Side-chain replacements in a nanobody directed at a clostridial phosphatase

The surface that the binder covers on D,D-heptose 1,7-bisphosphate phosphatase from Clostridia is made mainly of helices and loops, with a small contribution from a strand. It presents a mixture of polar side chains, nonpolar side chains and backbone groups.

The target sequence is: MQKAVFLDRDGVINDNKMPVNKPEDFIFFPWTFEAIKMLNNAGYPVFVVTNQGGIEMGHLTHEDLKNIHDQMLADFHRQNIFICDIAYCPHFQSKCECRKPAPGMLFKLAKKHHIDLKASYMVGDREVDMDAGRRAGCKTIKIGKPCKNADYTAKNLLDAAKIIISAS

The binder is a nanobody (VHH) with the starting sequence: QVKLQESGGGLVQPGGSLRLSCASSVPVFSIARMGWYRQAPGKQRELVAGILNDGDTNYADSVKGRFTISRDDAKNTVFLQMNSLTTEDTAVYYCNAYYGRKGLQIAYWGQGTQVTVSS

This is the structural model for those sequences.
Amino acid sequence: MQKAVFLDRDGVINDNKMPVNKPEDFIFFPWTFEAIKMLNNAGYPVFVVTNQGGIEMGHLTHEDLKNIHDQMLADFHRQNIFICDIAYCPHFQSKCECRKPAPGMLFKLAKKHHIDLKASYMVGDREVDMDAGRRAGCKTIKIGKPCKNADYTAKNLLDAAKIIISAS
Amino acid sequence: QVKLQESGGGLVQPGGSLRLSCASSVPVFSIARMGWYRQAPGKQRELVAGILNDGDTNYADSVKGRFTISRDDAKNTVFLQMNSLTTEDTAVYYCNAYYGRKGLQIAYWGQGTQVTVSS
Repeated sequence: MQKAVFLDRDGVINDNKMPVNKPEDFIFFPWTFEAIKMLNNAGYPVFVVTNQGGIEMGHLTHEDLKNIHDQMLADFHRQNIFICDIAYCPHFQSKCECRKPAPGMLFKLAKKHHIDLKASYMVGDREVDMDAGRRAGCKTIKIGKPCKNADYTAKNLLDAAKIIISAS
Repeated sequence: QVKLQESGGGLVQPGGSLRLSCASSVPVFSIARMGWYRQAPGKQRELVAGILNDGDTNYADSVKGRFTISRDDAKNTVFLQMNSLTTEDTAVYYCNAYYGRKGLQIAYWGQGTQVTVSS
């Protein structure tokens, strides 16, 4: 089994000041490409786990999200940067096992890809990301302000990548 | 599904050399990144060397100047030339590839080949 890095999307990979409902709304942070390239070069498969409750609320469709993610992946691939898989939760208030802070997306990806969650990292900018990671048994990195369930705190994804590589 | 087959491991004296090979079941020019990792007894698996499809390489500090990763698209193979070996290089060496369809890149691993450096 291999160790991995799980990333929240909004506020980690891309700017989240405005809703992302179509590809042109998706704006990478300036450090995103370097950060993920660093993780790839260190041999960490990188996954995305994202709450997309806007689908249940009717702000975008599953196809809209696919178009956003197809463009994101194309932009990464052009830079030789690799995402292994993406899991998303379309629910907002409906009961489910996938919406963070529940760990369902992490368990699903770990089973599918044979990931050792105990040796893996969850990186997010919200407390729900840390809770999901902790419940899945991951090490947790909070971007921004510290919180109770964060093992590490980072300024941004590049800082988080440096922490992961140093701790390994 | 990608199959990776390592070869070239074995027993070697300190100061010696080995060349590891990794044959791929898919064309190596279609693989986004290949690499070599190693795992010594009681230690975690660590990166040794990586090579991107554009030829960009990276190495662990412990092997810089001694090891060289290379790719031969015609032979469908990635190599690790290992020179000036020490007992600290004793490990199982694993080939790794990022390969995918529809924009996603799945990590594949070989079964490993043993390298033992001992007098």

Residues are numbered sequentially along each chain, without an antibody numbering scheme. All structures and outcomes here are computed predictions, evaluated at the interface, rather than measurements. Each mutant is built from and compared with the baseline, the best design up to that point. The first baseline is the starting nanobody, which the model cannot place on the target with confidence.

1. As a result of Q105Y in CDR3, predicted affinity toward the target is gained. The nanobody now takes up a defined position, with its Y105 lying against target F82 and forming a backbone-to-backbone hydrogen bond with target I83. That bond needs no particular side chain, so the gain may come from the broad ring surface that tyrosine offers F82. This mutant becomes the baseline.

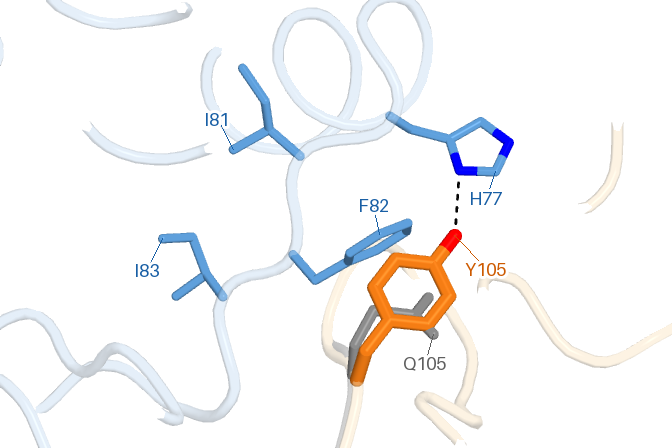
Q105Y near target H77, I81, F82 and I83, with the old side chain in gray, the new one in orange and target residues in blue. In every panel, a dashed line is a polar contact in that particular model; only those that persist from model to model count as bonds in the text.

2. The model indicates that G100S in CDR3 greatly weakens the interface. G100 has no persistent contact with the target, yet the serine mutant cannot be placed reliably. Contacts do not explain this, although the loop may need the backbone freedom of glycine, which is retained.

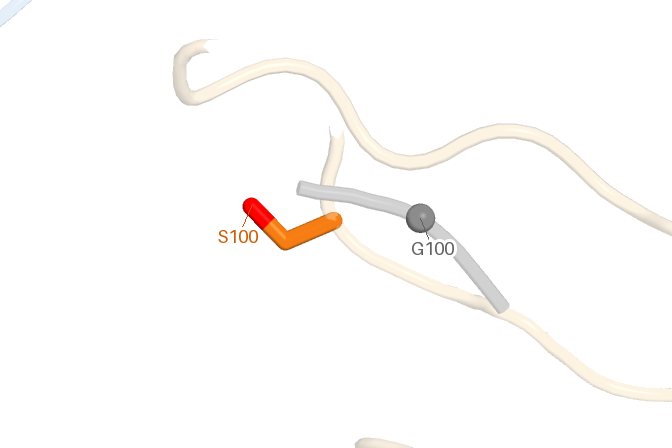
G100S, with no target residue near enough to be drawn.

3. Next to the baseline, the R33N, Y105V, I106P mutant is predicted to bind far worse. In the baseline, R33 of CDR1 and Y105 of CDR3 both rest on target F82, while I106 meets target H113. The mutant has no dependable binding position. Shortening the side chains around F82 may be responsible, but the replacements cannot be judged separately, and none is kept.

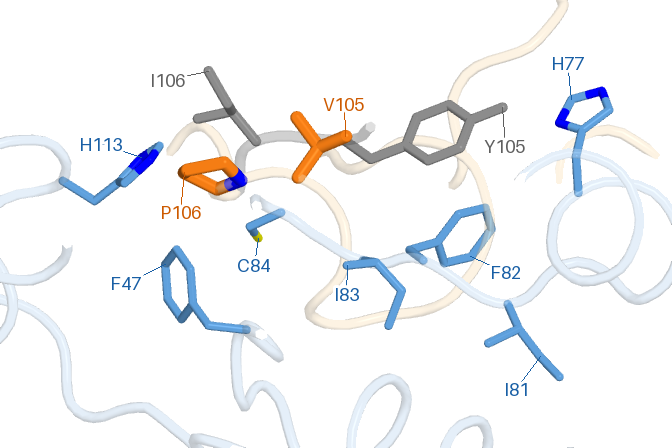
Y105V and I106P laid onto the earlier design's pose, near target H77, F82, I83, C84 and H113.

4. In the L52D mutant, the modelled interaction with the target is greatly weakened. L52 of CDR2 lies against target N80, and with aspartate the complex becomes uncertain. A carboxylate is costly to remove from water and probably substitutes poorly for leucine's nonpolar surface. The baseline is unchanged.

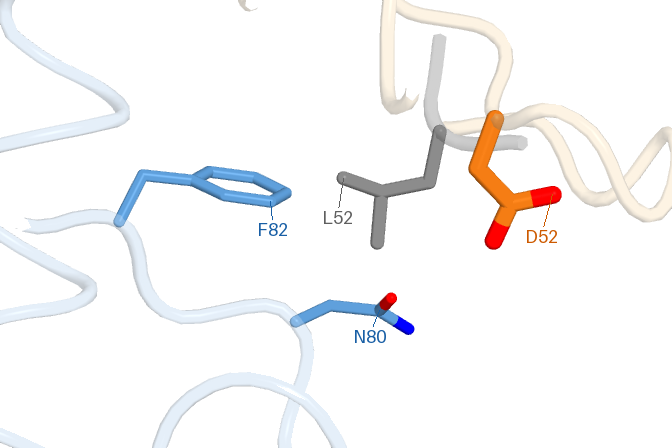
L52D beside target N80 and F82.

5. As a result of G103Y in CDR3, computed affinity rises. Glycine only grazes target L73 and I83, whereas tyrosine settles against the target's helical residues L73, A74 and H77. The ring appears to cover a surface that glycine, lacking a side chain, leaves open. The replacement is carried forward.

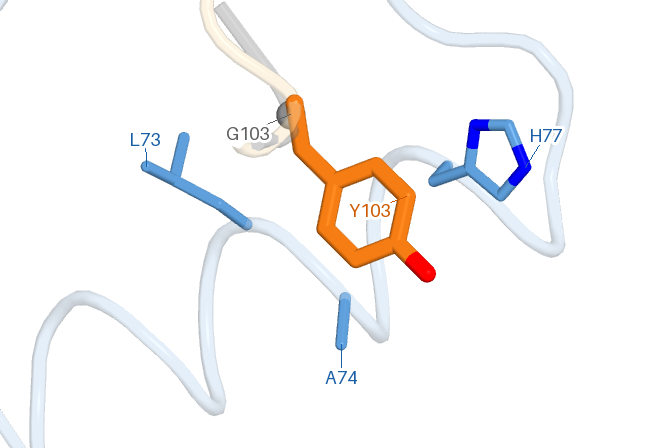
G103Y beside target L73, A74 and H77.

6. According to the model, Y103L, L104V and I106L together weaken the interface severely. In the baseline CDR3, Y103 covers the target helix, L104 contacts target L73, I83, C84 and D85, and I106 meets target H113. The new side chains are all hydrophobic, yet no reliable complex emerges. This suggests that shape and reach matter here, without showing at which position. The mutant is set aside.

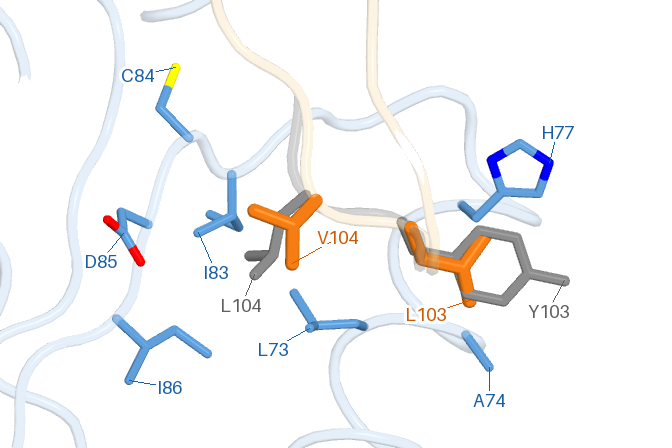
Y103L and L104V with target L73, A74, H77 and I83 to I86.

7. Compared with the baseline, the A107L mutant is expected to bind far better. Both residues at this CDR3 position hydrogen-bond through their backbone to target Q2, but leucine also reaches target G43 and P45. These loop residues offer surface that suits a branched hydrocarbon, and burying it probably accounts for the gain. L107 enters the baseline.

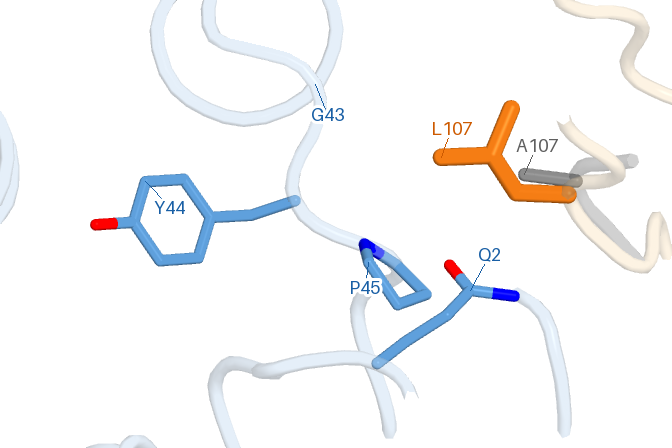
A107L with target Q2, G43, Y44 and P45.

8. In the N53S, Y105Q, L107A mutant, the predicted interaction is much weakened. Position 53 of CDR2 makes no lasting contact in either form. Q105 keeps the contacts with target F82 and I83 but lacks the hydrogen bond that Y105 by now makes to target H77, and A107 merely brushes target Q2, P45 and C84. Elsewhere, binder A32 leaves target F82, and binder R33 and Y37 lose hydrogen bonds to target N41, although binder L47 gains a backbone bond there. Undoing two earlier gains is the likely cause, and the baseline stands.

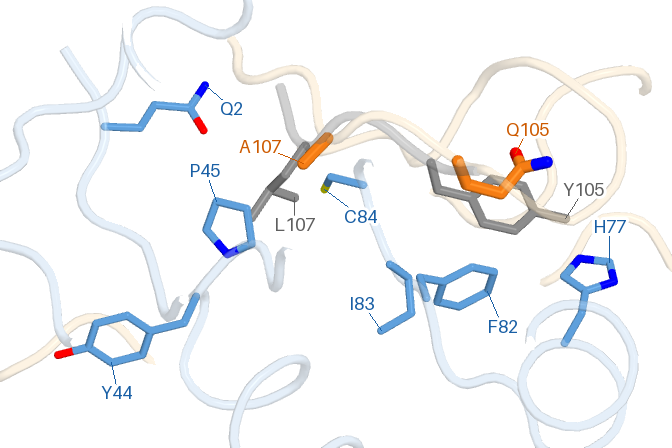
Y105Q and L107A with target Q2, P45, H77, F82, I83 and C84.

9. As a result of Y98N in CDR3, predicted affinity falls. Y98 lies against target N40 and F82 and hydrogen-bonds to the N40 backbone, while asparagine keeps only the F82 contact. Binder R33 switches its hydrogen bond from target N41 to the N40 backbone, and binder L52 gains contact with target K37 and N40, but framework Y37 loses its bonds to the target backbone. These shifts apparently fail to make up for the missing ring, and Y98 stays.

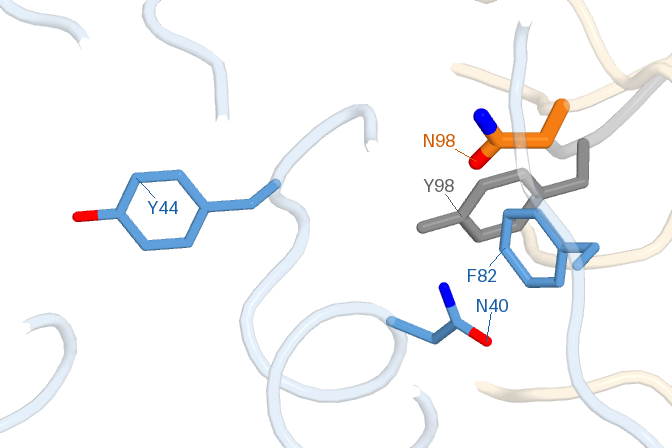
Y98N near target N40, Y44 and F82.

10. The model finds that Y98R greatly weakens the interface. Where tyrosine spans target N40 and F82, arginine leaves the nanobody without a trustworthy placement. A large side chain is evidently not enough, perhaps because a flexible, charged one cannot reproduce the fit of a neutral ring. The replacement is dropped.

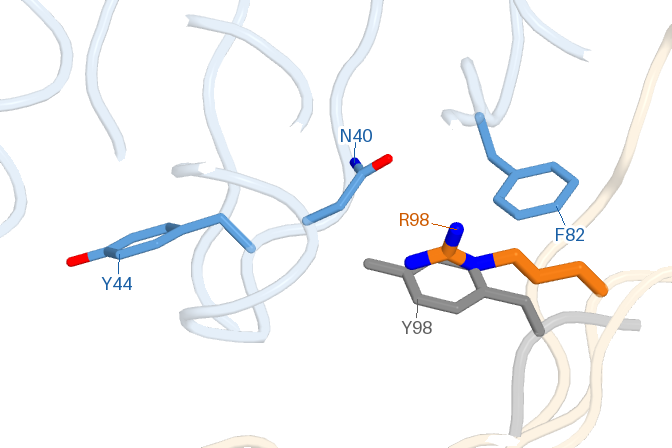
Y98R near target N40, Y44 and F82.

11. Next to the baseline, the Y98F mutant is predicted to bind about equally well. Phenylalanine still touches target N40 and F82 but cannot hydrogen-bond to the N40 backbone. Binder Y37 also loses its bond to that backbone, and binder L104 its contact with target D85. The ring therefore seems to matter more than the hydroxyl. With no clear gain, the baseline keeps tyrosine.

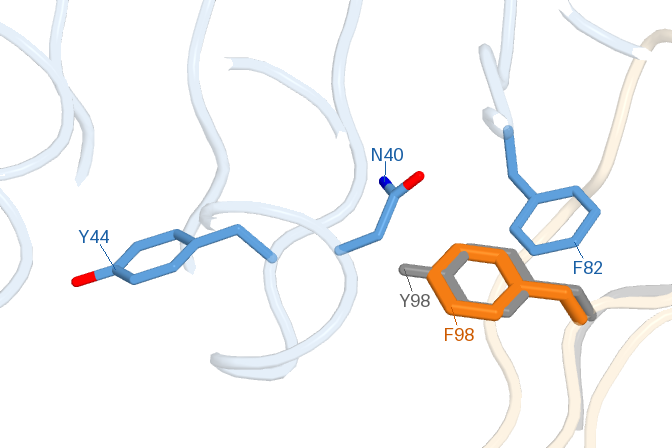
Y98F near target N40, Y44 and F82.

12. In the Y105L mutant, the computed interaction is weakened. Leucine preserves the contact with target F82 and the backbone bond with target I83, but cannot hydrogen-bond to target H77. Binder Y98 also disengages from target N40. Tyrosine may thus both contribute directly and help seat the rest of CDR3, and it is retained.

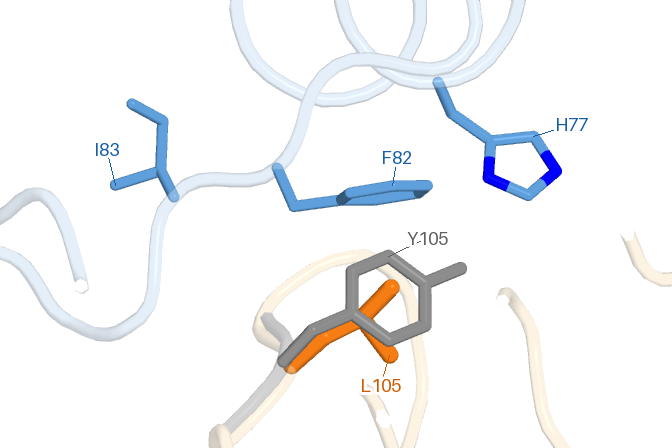
Y105L beside target H77, F82 and I83.

13. As a result of R33A, L52R and L104M, much predicted affinity is lost. A33 still touches target F82 but lacks arginine's hydrogen bond to target N41. R52 keeps target N80 while giving up the F82 contact that L52 has in this baseline. M104 holds target L73 and D85 but loses I83 and C84. Each position surrenders something, so no single cause can be assigned, and the mutant is discarded.

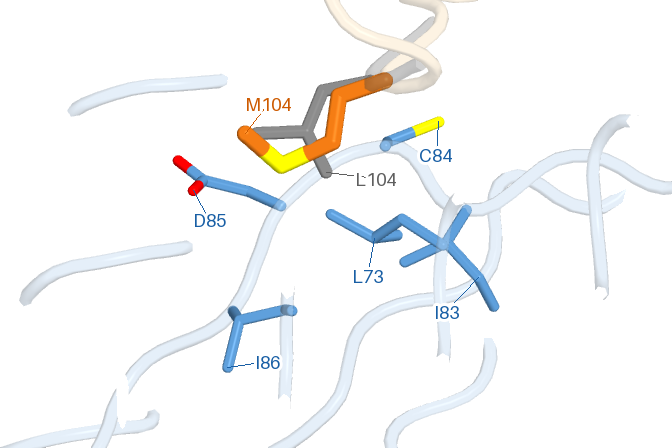
L104M with target L73 and I83 to I86.

14. The model indicates that F29S, N58S and I106P together strengthen the interface. Position 29 of CDR1 has no stable contact before or after, and position 58 of CDR2 loses only a glancing one with target N41. Position 106 moves from target H113 to C84, while binder L104 exchanges target I83 for I86. Proline may stiffen CDR3 in a suitable shape, though the serines could also contribute. All three replacements are carried forward.

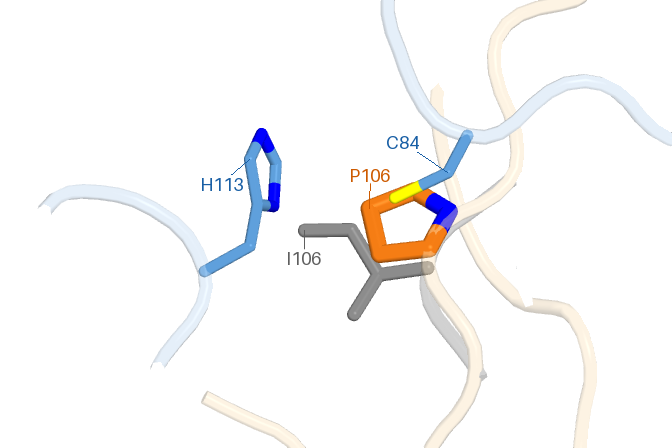
I106P with target C84 and H113.

15. Against this new baseline, the Y98F mutant is expected to bind about as well. Again the hydrogen bond to the target N40 backbone disappears while the ring stays on N40 and F82, supporting the inference that the hydroxyl is dispensable. Y98 remains in the baseline.

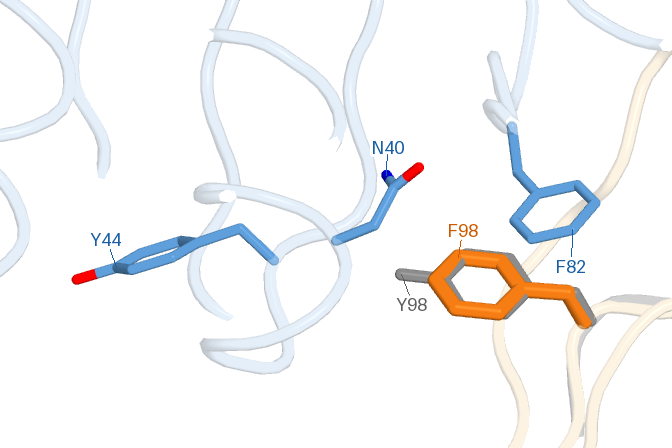
Y98F with target N40, Y44 and F82.

16. In the Y105Q, P106I, L107A mutant, the modelled interaction is greatly weakened. These starting residues keep the backbone bonds to target I83 and Q2, but Q105 lacks the bond to target H77, and A107 no longer reaches target G43 and P45. I106 returns from target C84 to H113, and binder L104 from target I86 to I83. Backbone bonding alone thus appears unable to replace the combined side-chain contacts, and the baseline stands.

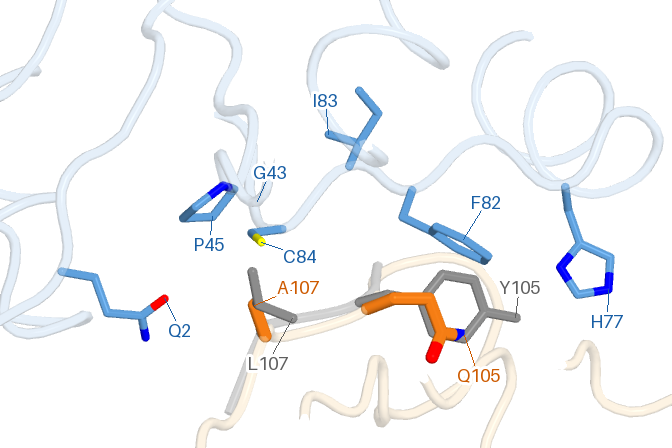
Y105Q and L107A with target Q2, G43, P45, H77, F82 and I83.

The best design overall is mutant 14, which carries F29S, N58S, G103Y, Q105Y, I106P and A107L. Its interface is modelled with confidence, and it is predicted to bind far better than the starting nanobody.

Its sequence is: QVKLQESGGGLVQPGGSLRLSCASSVPVSSIARMGWYRQAPGKQRELVAGILNDGDTSYADSVKGRFTISRDDAKNTVFLQMNSLTTEDTAVYYCNAYYGRKYLYPLYWGQGTQVTVSS

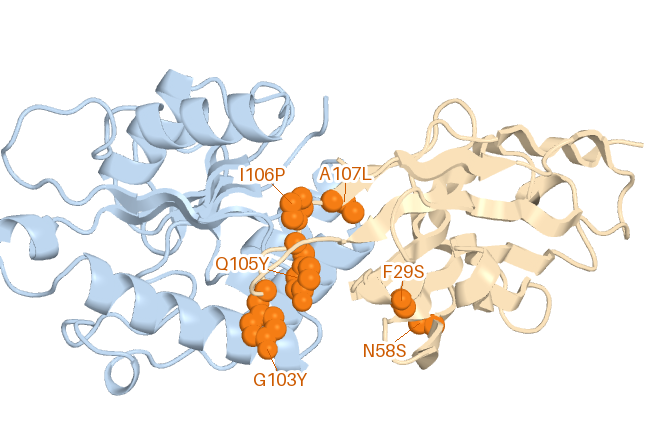
The whole final complex, with the target in pale blue, the binder in pale orange and side chains that differ from the start as orange spheres.

The predictions favor a binder that surrounds target F82, here with A32, R33, Y98 and Y105, and lays CDR3 along the target segment from I83 to I86. Within CDR3, they favor an aromatic ring at 98, tyrosine at 103 to cover the target helix, tyrosine at 105 to engage target F82 and H77, and leucine at 107 to reach target G43 and P45. Binder L104, P106 and R33 belong to the favored arrangement, although these positions are varied only alongside others. Leucine suits binder position 52, against target N80. Framework Y37, Q44, L47 and W109 extend the interface to target Q2, N40, N41, G43 and S168, but their preferences are untested.

The predictions disfavor serine in place of binder G100, aspartate at 52, asparagine or arginine at 98, leucine at 105, and a return to the small starting residues at 103 and 107. Overall, they favor aromatic and nonpolar side chains with the shape to cover the surface around the backbone hydrogen bonds.